The target is a recombinase family protein from Streptomyces.

Target sequence: MRQSTARRTQSWMDRERADHARLYPHEVRIEVDPYGPLGAARRENLDRVVAQVRARGRNPRVCLYAPSFDGQVPRASLESAANYAERQSWQVGPQQFYTDPSGATAPQDRPGWSLVRQQVRAGFADGVVVITADVVSRQAAQYREELDWFEEHHGFIALVVSEPVTGLA

Starting minibinder: SRALEEILEQLEAVPVTPAQEAIRAHIRGLIRQGIREGPSPGLGHSIRMLRNVLRGLRQLVAEEAREAQ

Here is the predicted structure of the unmutated complex.
Amino acid sequence: MRQSTARRTQSWMDRERADHARLYPHEVRIEVDPYGPLGAARRENLDRVVAQVRARGRNPRVCLYAPSFDGQVPRASLESAANYAERQSWQVGPQQFYTDPSGATAPQDRPGWSLVRQQVRAGFADGVVVITADVVSRQAAQYREELDWFEEHHGFIALVVSEPVTGLA
Amino acid sequence: SRALEEILEQLEAVPVTPAQEAIRAHIRGLIRQGIREGPSPGLGHSIRMLRNVLRGLRQLVAEEAREAQ
Repeated sequence: MRQSTARRTQSWMDRERADHARLYPHEVRIEVDPYGPLGAARRENLDRVVAQVRARGRNPRVCLYAPSFDGQVPRASLESAANYAERQSWQVGPQQFYTDPSGATAPQDRPGWSLVRQQVRAGFADGVVVITADVVSRQAAQYREELDWFEEHHGFIALVVSEPVTGLA
Repeated sequence: SRALEEILEQLEAVPVTPAQEAIRAHIRGLIRQGIREGPSPGLGHSIRMLRNVLRGLRQLVAEEAREAQ
């Protein structure tokens, strides 16, 4: 049962909301960070998959994914994702990078993202590295759906730029 | 929009290292795409998302600066 982390995150966010309202009373309300609970879920699943793969005697294998702008191959973004994977001791196979044009297209309508999912479903990749969460989707509901799909298929999503930690302790 | 332009200004002020410049360029591309798209349903959500990304970048930069010492 995975209720305690989400419950602690929610309680902490409620305290942060109260503190902000006290300090900045001219603001009517602070919107809840939609990525806070999703970030915890993403990290928990990533840790779980990595541990499972290593328990089987190997390091994780990953795909790289980045949006292309103006029809250009996103070489710098893919290189940054590859460097991140290397720092984690994760393997990136030859040609295991995928792209789609940048934009508001839903993940299910993207050919490159579909290929990433095929690699994970088939067991050829344990996860995907992207630079930021919005690369997957700019809509939190769609992002949640992808996180759930990856968890169901025993794969992870890794972010080069992790979710911010709100209310640093 | 003005909010996206403000986020872009804040992004350009982040003290990234040369190795982190590709990350900043990626985020710049996302913001510029939003500016080109203009007002639309969901713009407020996109702005909140990009503000979170900017906070994440600042934390990454700070963390790596500490590790370099």

All structures and binding outcomes here are computed predictions, with no measurements behind them.

## Mutant 1: Gly56Lys

Gly56, in the binder's third helix, only grazed the target's Val161, Ser162 and Pro164. With Gly56Lys in place, predicted binding was far weaker than for the starting design, which remained the reference. The mutant could not be reliably placed on the target. Probably the helix runs too close to the target here to leave room for a long, charged side chain.

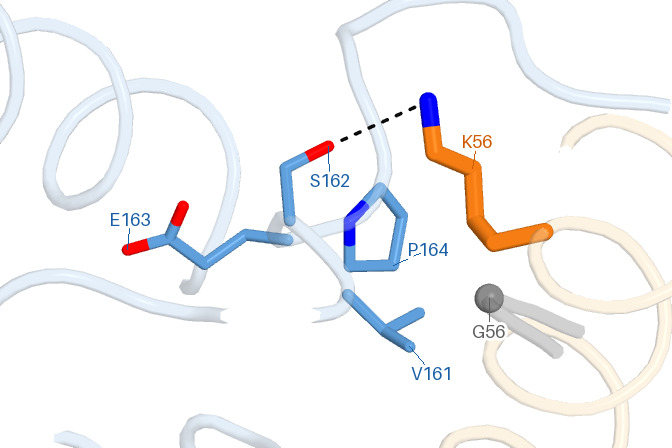
Gly56Lys beside target Val161, Ser162, Glu163 and Pro164, with the old residue in gray, the new one in orange and the target's residues in blue. Dashes in these pictures mark polar contacts in a single prediction; a bond that most other predictions lack is treated as absent in the text.

## Mutant 2: His45Glu

His45, also in binder helix 3, hydrogen-bonded to the backbone of the target's Arg138. If tested, His45Glu would be expected to come out ahead of the reference. The glutamate lay against target Gln139 and hydrogen-bonded to the backbone of Ala140, while binder Met49 gained contact with target Ala133. A carboxylate is a good acceptor for a backbone NH, which may explain the gain. This mutant became the reference.

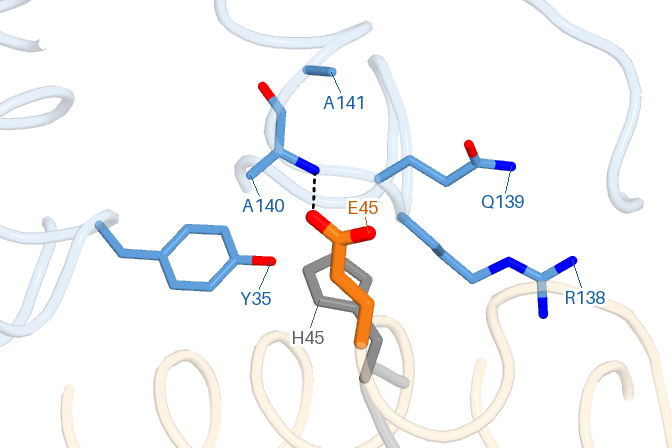
His45Glu with target Tyr35 and the stretch from Arg138 to Ala141.

## Mutant 3: Gly29Leu and Glu37Arg

In binder helix 2, Gly29 brushed the target's Phe69, and Glu37 formed a salt bridge with its Arg138. With Gly29Leu and Glu37Arg, the binder was predicted to hold the target less avidly, and neither change was kept. Leu29 rested on Phe69, but Arg37 put a positive charge next to Arg138. Trading attraction for repulsion is the likelier cause, although this pair did not separate the two effects.

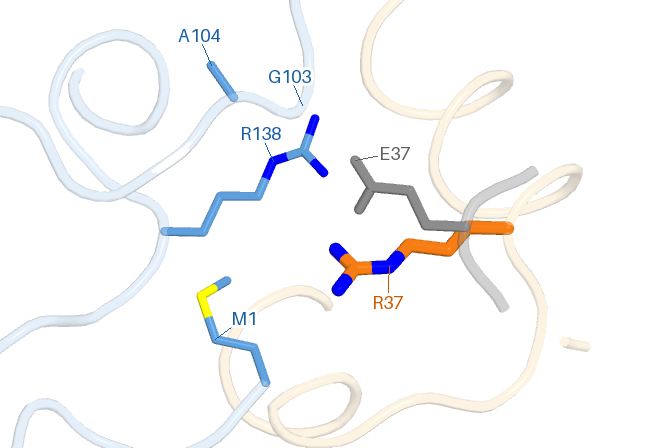
Glu37Arg near target Gly103, Ala104 and Arg138.

## Mutant 4: Ala22Met and Ile27Tyr

Ala22 and Ile27 of binder helix 2 sat against the target's Ala76 and Thr132, respectively. In the variant with Ala22Met and Ile27Tyr, modelled recognition of the target was much poorer, so the reference stood. No dependable bound arrangement emerged. Both replacements are larger and could have crowded the interface, but neither can be blamed alone.

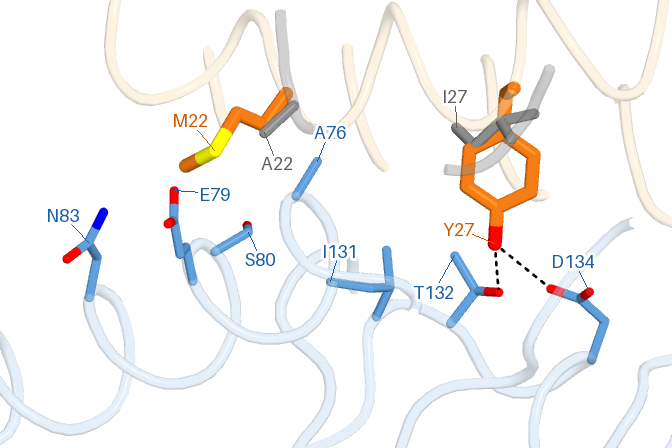
Ala22Met and Ile27Tyr with target residues including Ala76, Ser80, Ile131 and Thr132.

## Mutant 5: His26Tyr

His26, in binder helix 2, nestled against the target's Pro67 and Ile131 and hydrogen-bonded to its Thr132. What happened to computed binding with His26Tyr was that it fell sharply, and the change was dropped. Tyrosine still touched Pro67 and Ile131 and also reached target Phe69 and Val135. However, the bond to Thr132 disappeared, as did one between binder Gln33 and target Ser102. Extra nonpolar contact apparently could not replace the fit and hydrogen bonding of the smaller imidazole ring.

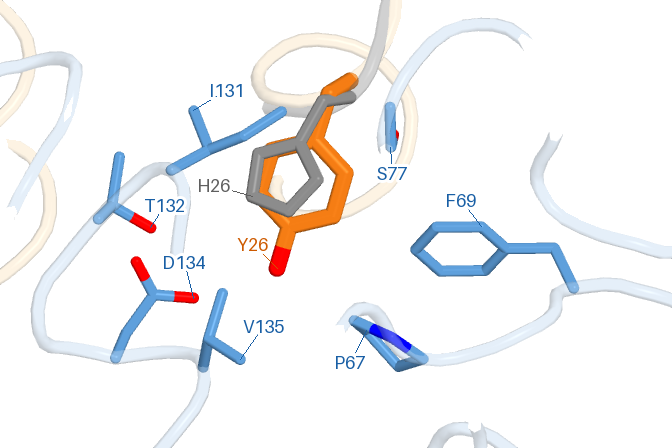
His26Tyr among target Pro67, Phe69, Ile131, Thr132 and Val135.

## Mutant 6: Leu30Lys

Leu30, one turn along binder helix 2, leaned on the target's Phe69. The predicted affinity with Leu30Lys roughly equalled that of the reference, which was retained. Lysine kept the Phe69 contact and added a salt bridge to target Asp134, but binder Gln33 lost its hydrogen bond to target Ser102. The gain and the loss may have cancelled.

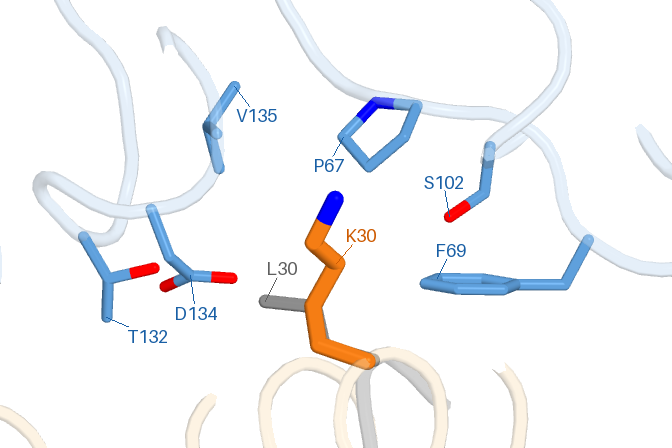
Leu30Lys with nearby target residues, including Phe69, Ser102 and Asp134.

## Mutant 7: Gly42Glu and Leu57Phe

In binder helix 3, Gly42 had no lasting contact with the target, and Leu57 only just reached its Val161. With Gly42Glu and Leu57Phe in place, modelled binding was stronger than for the reference. Glu42 now met target Gln139, and the larger Phe57 settled onto Val161. Either contact could have helped, and replacing a glycine may also have steadied the helix, so the credit belongs to the pair. Both changes were carried forward.

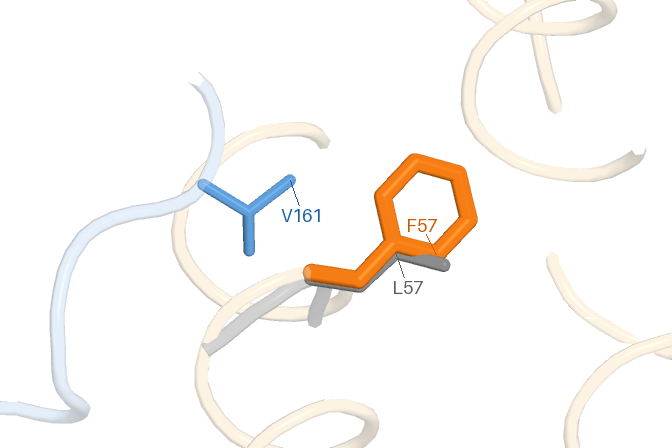
Leu57Phe next to target Val161.

## Mutant 8: Gly29Glu

The binder's Gly29 still made only glancing contact with target Phe69. In a test, Gly29Glu should come out level with the reference, going by the prediction. Glutamate lay against Phe69, while binder Ala22 and Gln33 lost their contacts with target Ala76 and Gly103, respectively. Contact seems to have been redistributed with no net benefit, and glycine stayed.

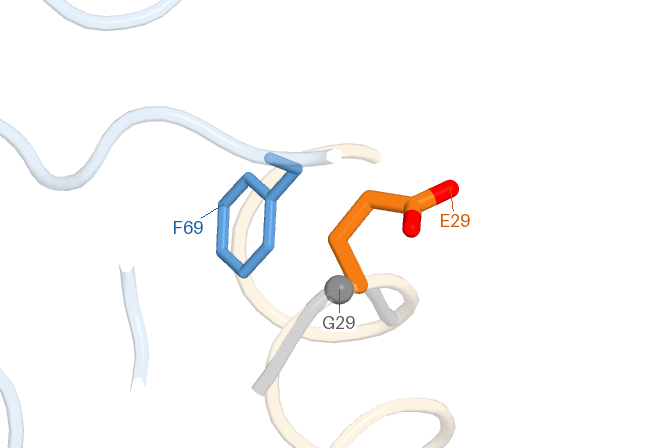
Gly29Glu next to target Phe69.

## Mutant 9: Leu30Ser

In the current reference, binder Leu30 touched both Phe69 and Asp134 of the target. With Leu30Ser, the binder was predicted to grip the target more avidly. Serine gave up Phe69 and hydrogen-bonded to Asp134. Binder His26 and Ile27 gained packing against target Thr132, and binder Leu50 against Asp134, although binder Ala22 eased off target Ala76.

A small hydroxyl probably suits the aspartate better than a greasy side chain does, and may let neighbouring residues sit closer. Lysine had also engaged Asp134, without benefit, which suggests that size mattered as well as polarity. This mutant became the reference.

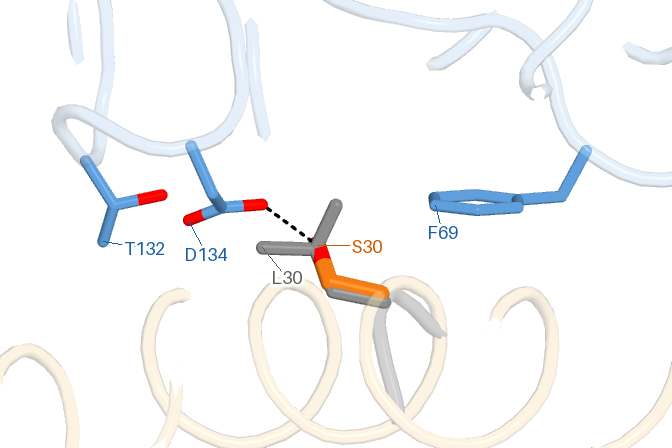
Leu30Ser with target Phe69, Thr132 and Asp134.

## Mutant 10: Glu37Asp

Binder Glu37 paired with the target's Arg138 and hydrogen-bonded to the backbone of its Ala104. In the Glu37Asp variant, predicted recognition of the target was intact but no better, so glutamate stayed. The shorter aspartate lost the backbone bond and kept the salt bridge. Negative charge therefore seems more important here than reach.

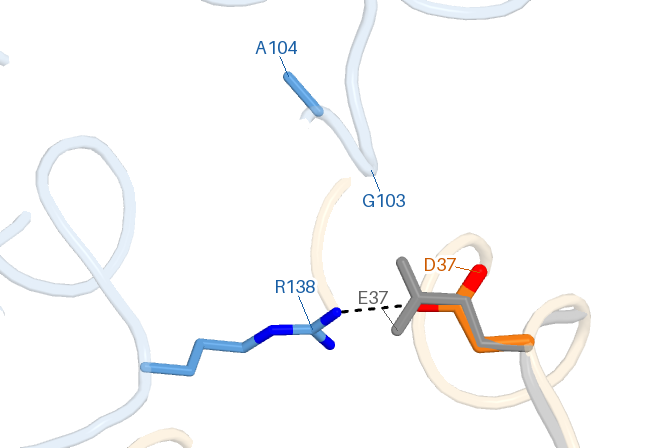
Glu37Asp near target Gly103, Ala104 and Arg138.

## Mutant 11: Asn52His

Asn52, in binder helix 3, contacted the target's Tyr35 and Pro164. With Asn52His, computed binding stayed put. Histidine preserved both contacts and added one with target Glu163. The site evidently had room for a ring, but the extra contact appeared to be worth little, and the change was not adopted.

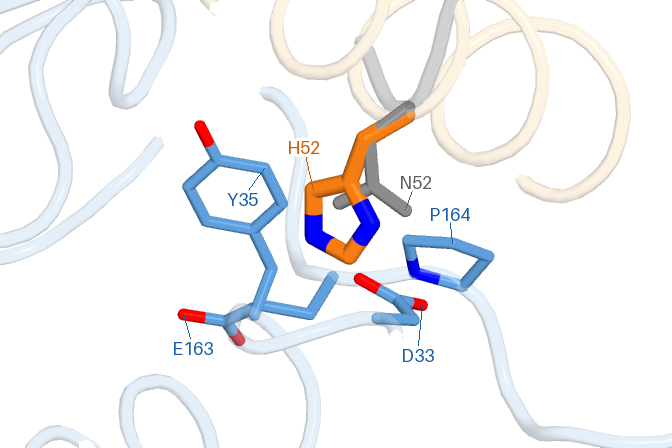
Asn52His among target Asp33, Tyr35, Glu163 and Pro164.

## Mutant 12: Arg55Ile

Arg55, further along binder helix 3, rested on the target's Pro164. The affinity predicted for Arg55Ile about matched that of the reference, which kept its arginine. Isoleucine touched the same proline, suggesting that this contact did not depend on a positive charge.

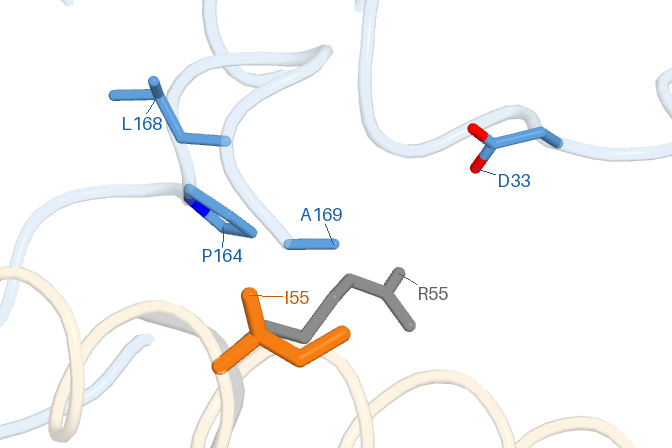
Arg55Ile with target Asp33, Pro164, Leu168 and Ala169.

## Mutant 13: Ala22Lys

By now, binder Ala22 only skimmed the target's Ala76 and Ser80. With Ala22Lys in place, modelled binding was about the same as for the reference. Lysine lay against Ala76 and formed a salt bridge with target Glu79. Such pairs often yield little because both charges are already comfortable in water, which may have been the case here. Alanine was retained.

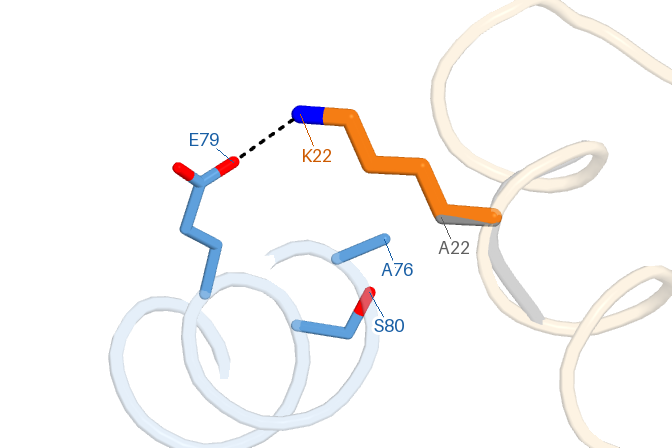
Ala22Lys beside target Ala76, Glu79 and Ser80.

## Mutant 14: Gln59Val

Gln59, in binder helix 3, touched the target's Pro164 and Leu168 and hydrogen-bonded to the backbone of its Val165. If tested, Gln59Val would be expected to finish level with the reference. Valine made no persistent target contact and was not carried forward. The contacts do not explain why the loss cost so little, though this terminal loop of the target may simply be a weak anchor.

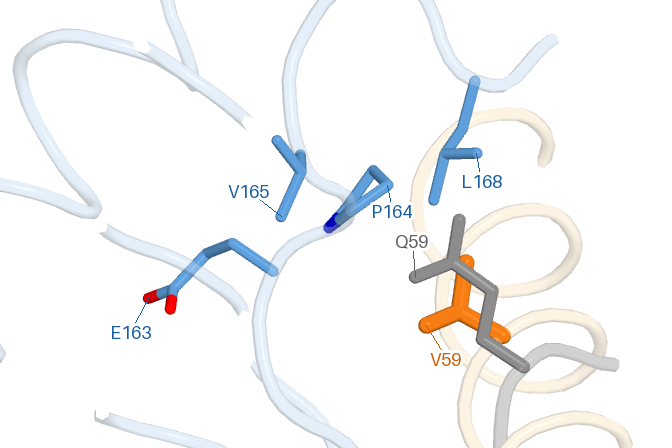
Gln59Val near target Glu163, Pro164, Val165 and Leu168.

## Mutant 15: Gly34Ser and Ser46Leu

Gly34 of binder helix 2 grazed the target's Arg138, while Ser46 of helix 3 sat against it. With Gly34Ser and Ser46Leu, the binder was predicted to bind much as before, and neither change was kept. Each new residue met Arg138 as its predecessor had. Binder Glu45 and Met49 gained packing with target Ala140 and Ser137, while binder Ile27, Gln33 and Leu50 lost it with target Thr132, Gly103 and Asp134, respectively. The binder may have rocked slightly into an equally good fit.

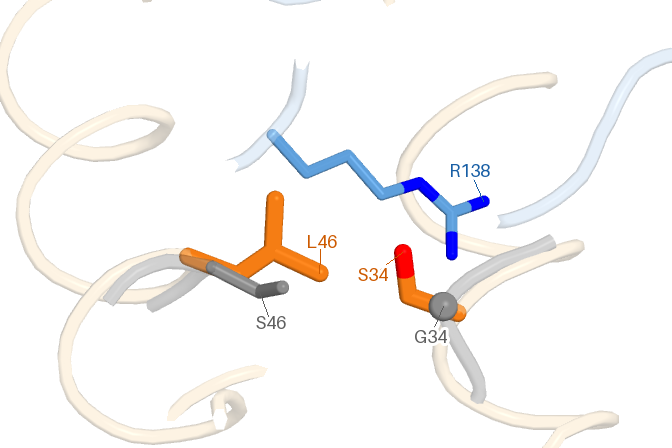
Ser46Leu and Gly34Ser around target Arg138.

## Mutant 16: Gly29Ser

Binder Gly29 lay just within reach of target Phe69. In the Gly29Ser variant, computed recognition of the target was essentially unchanged, and the reference stood. Serine made fuller contact with Phe69, while binder Gln33 slipped off target Gly103. As with glutamate, touching the ring from this position seemed to bring no net advantage.

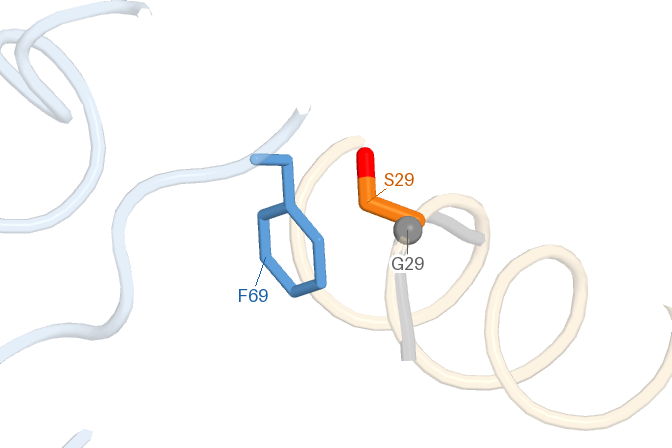
Gly29Ser next to target Phe69.

## Mutant 17: Asn52His and Gln59Arg

Binder Asn52 touched target Tyr35 and Pro164, and binder Gln59 engaged target Pro164, Leu168 and the Val165 backbone. With Asn52His and Gln59Arg together, predicted binding held steady. His52 again added target Glu163, Arg59 lay against Val165 without the hydrogen bond, and binder Val53 picked up target Asp134. This fitted the tolerance already seen at both positions, and neither change was adopted.

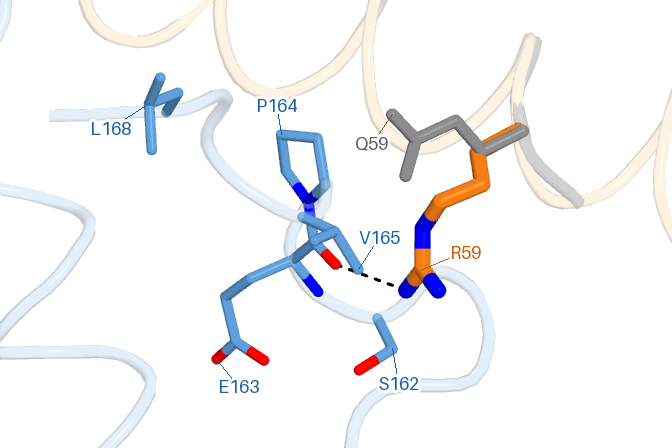
Gln59Arg with target Ser162 through Val165 and Leu168.

## Mutant 18: Leu50His

Leu50, in binder helix 3, leaned on the target's Asp134. The modelled affinity with Leu50His was on a par with that of the reference, so leucine stayed. Histidine only brushed target Asp134 and Arg138. A leucine against a carboxylate probably contributed little to begin with.

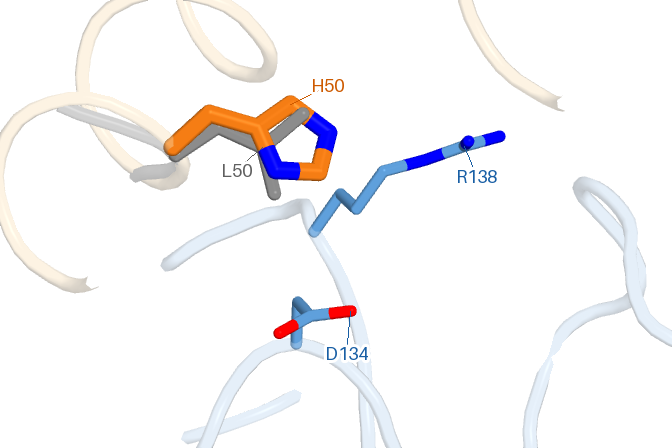
Leu50His near target Asp134 and Arg138.

## Mutant 19: Arg55Gly

The binder's Arg55 still rested on target Pro164. With Arg55Gly in place, predicted binding was about as strong as for the reference, which was retained. Glycine scarcely reached the proline. Together with the isoleucine result, this suggests that the side chain here added little to the interface.

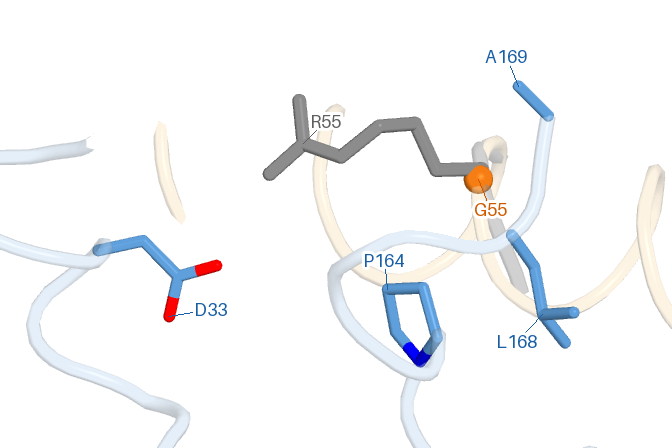
Arg55Gly with target Asp33, Pro164, Leu168 and Ala169.

## The best design and what this target wants

Mutant 9 was the best overall. It carried Leu30Ser, Gly42Glu, His45Glu and Leu57Phe, and was predicted to bind far better than the starting design, through a confidently modelled interface.

Final sequence: SRALEEILEQLEAVPVTPAQEAIRAHIRGSIRQGIREGPSPELGESIRMLRNVLRGFRQLVAEEAREAQ

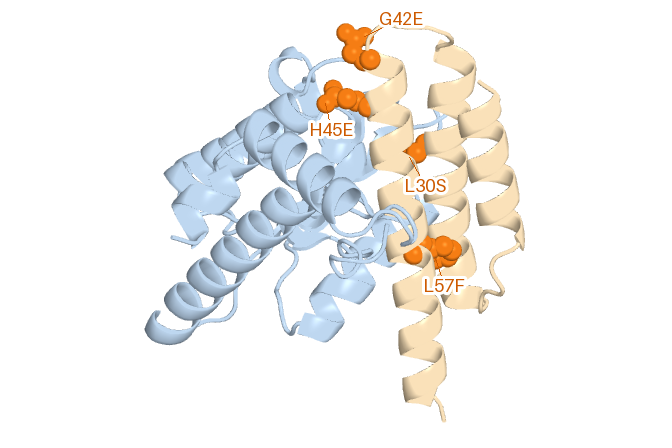
The whole final complex, with the target in pale blue, the binder in pale orange and the side chains that differ from the start as orange spheres.

On binder helix 2, the predictions favor well-fitted polar side chains: histidine at 26 against the target's Pro67, Ile131 and Thr132, a small hydrogen-bond donor at 30 for its Asp134, and an acid of either length at 37 for its Arg138. On helix 3, they favor glutamate at 45 beside target Gln139, and the combination of glutamate at 42 with phenylalanine at 57, which meet target Gln139 and Val161. Binder Ile23, Gln33, Met49 and Val53 also line the modelled interface, but were never varied.

The predictions argue against lysine at the close-fitting Gly56, tyrosine at 26, the enlarged pair Met22 and Tyr27, and probably a positive charge at 37. Binder positions 29, 50, 52, 55 and 59 each accepted other residues without predicted gain, so an added contact there was not in itself a sign of a better design.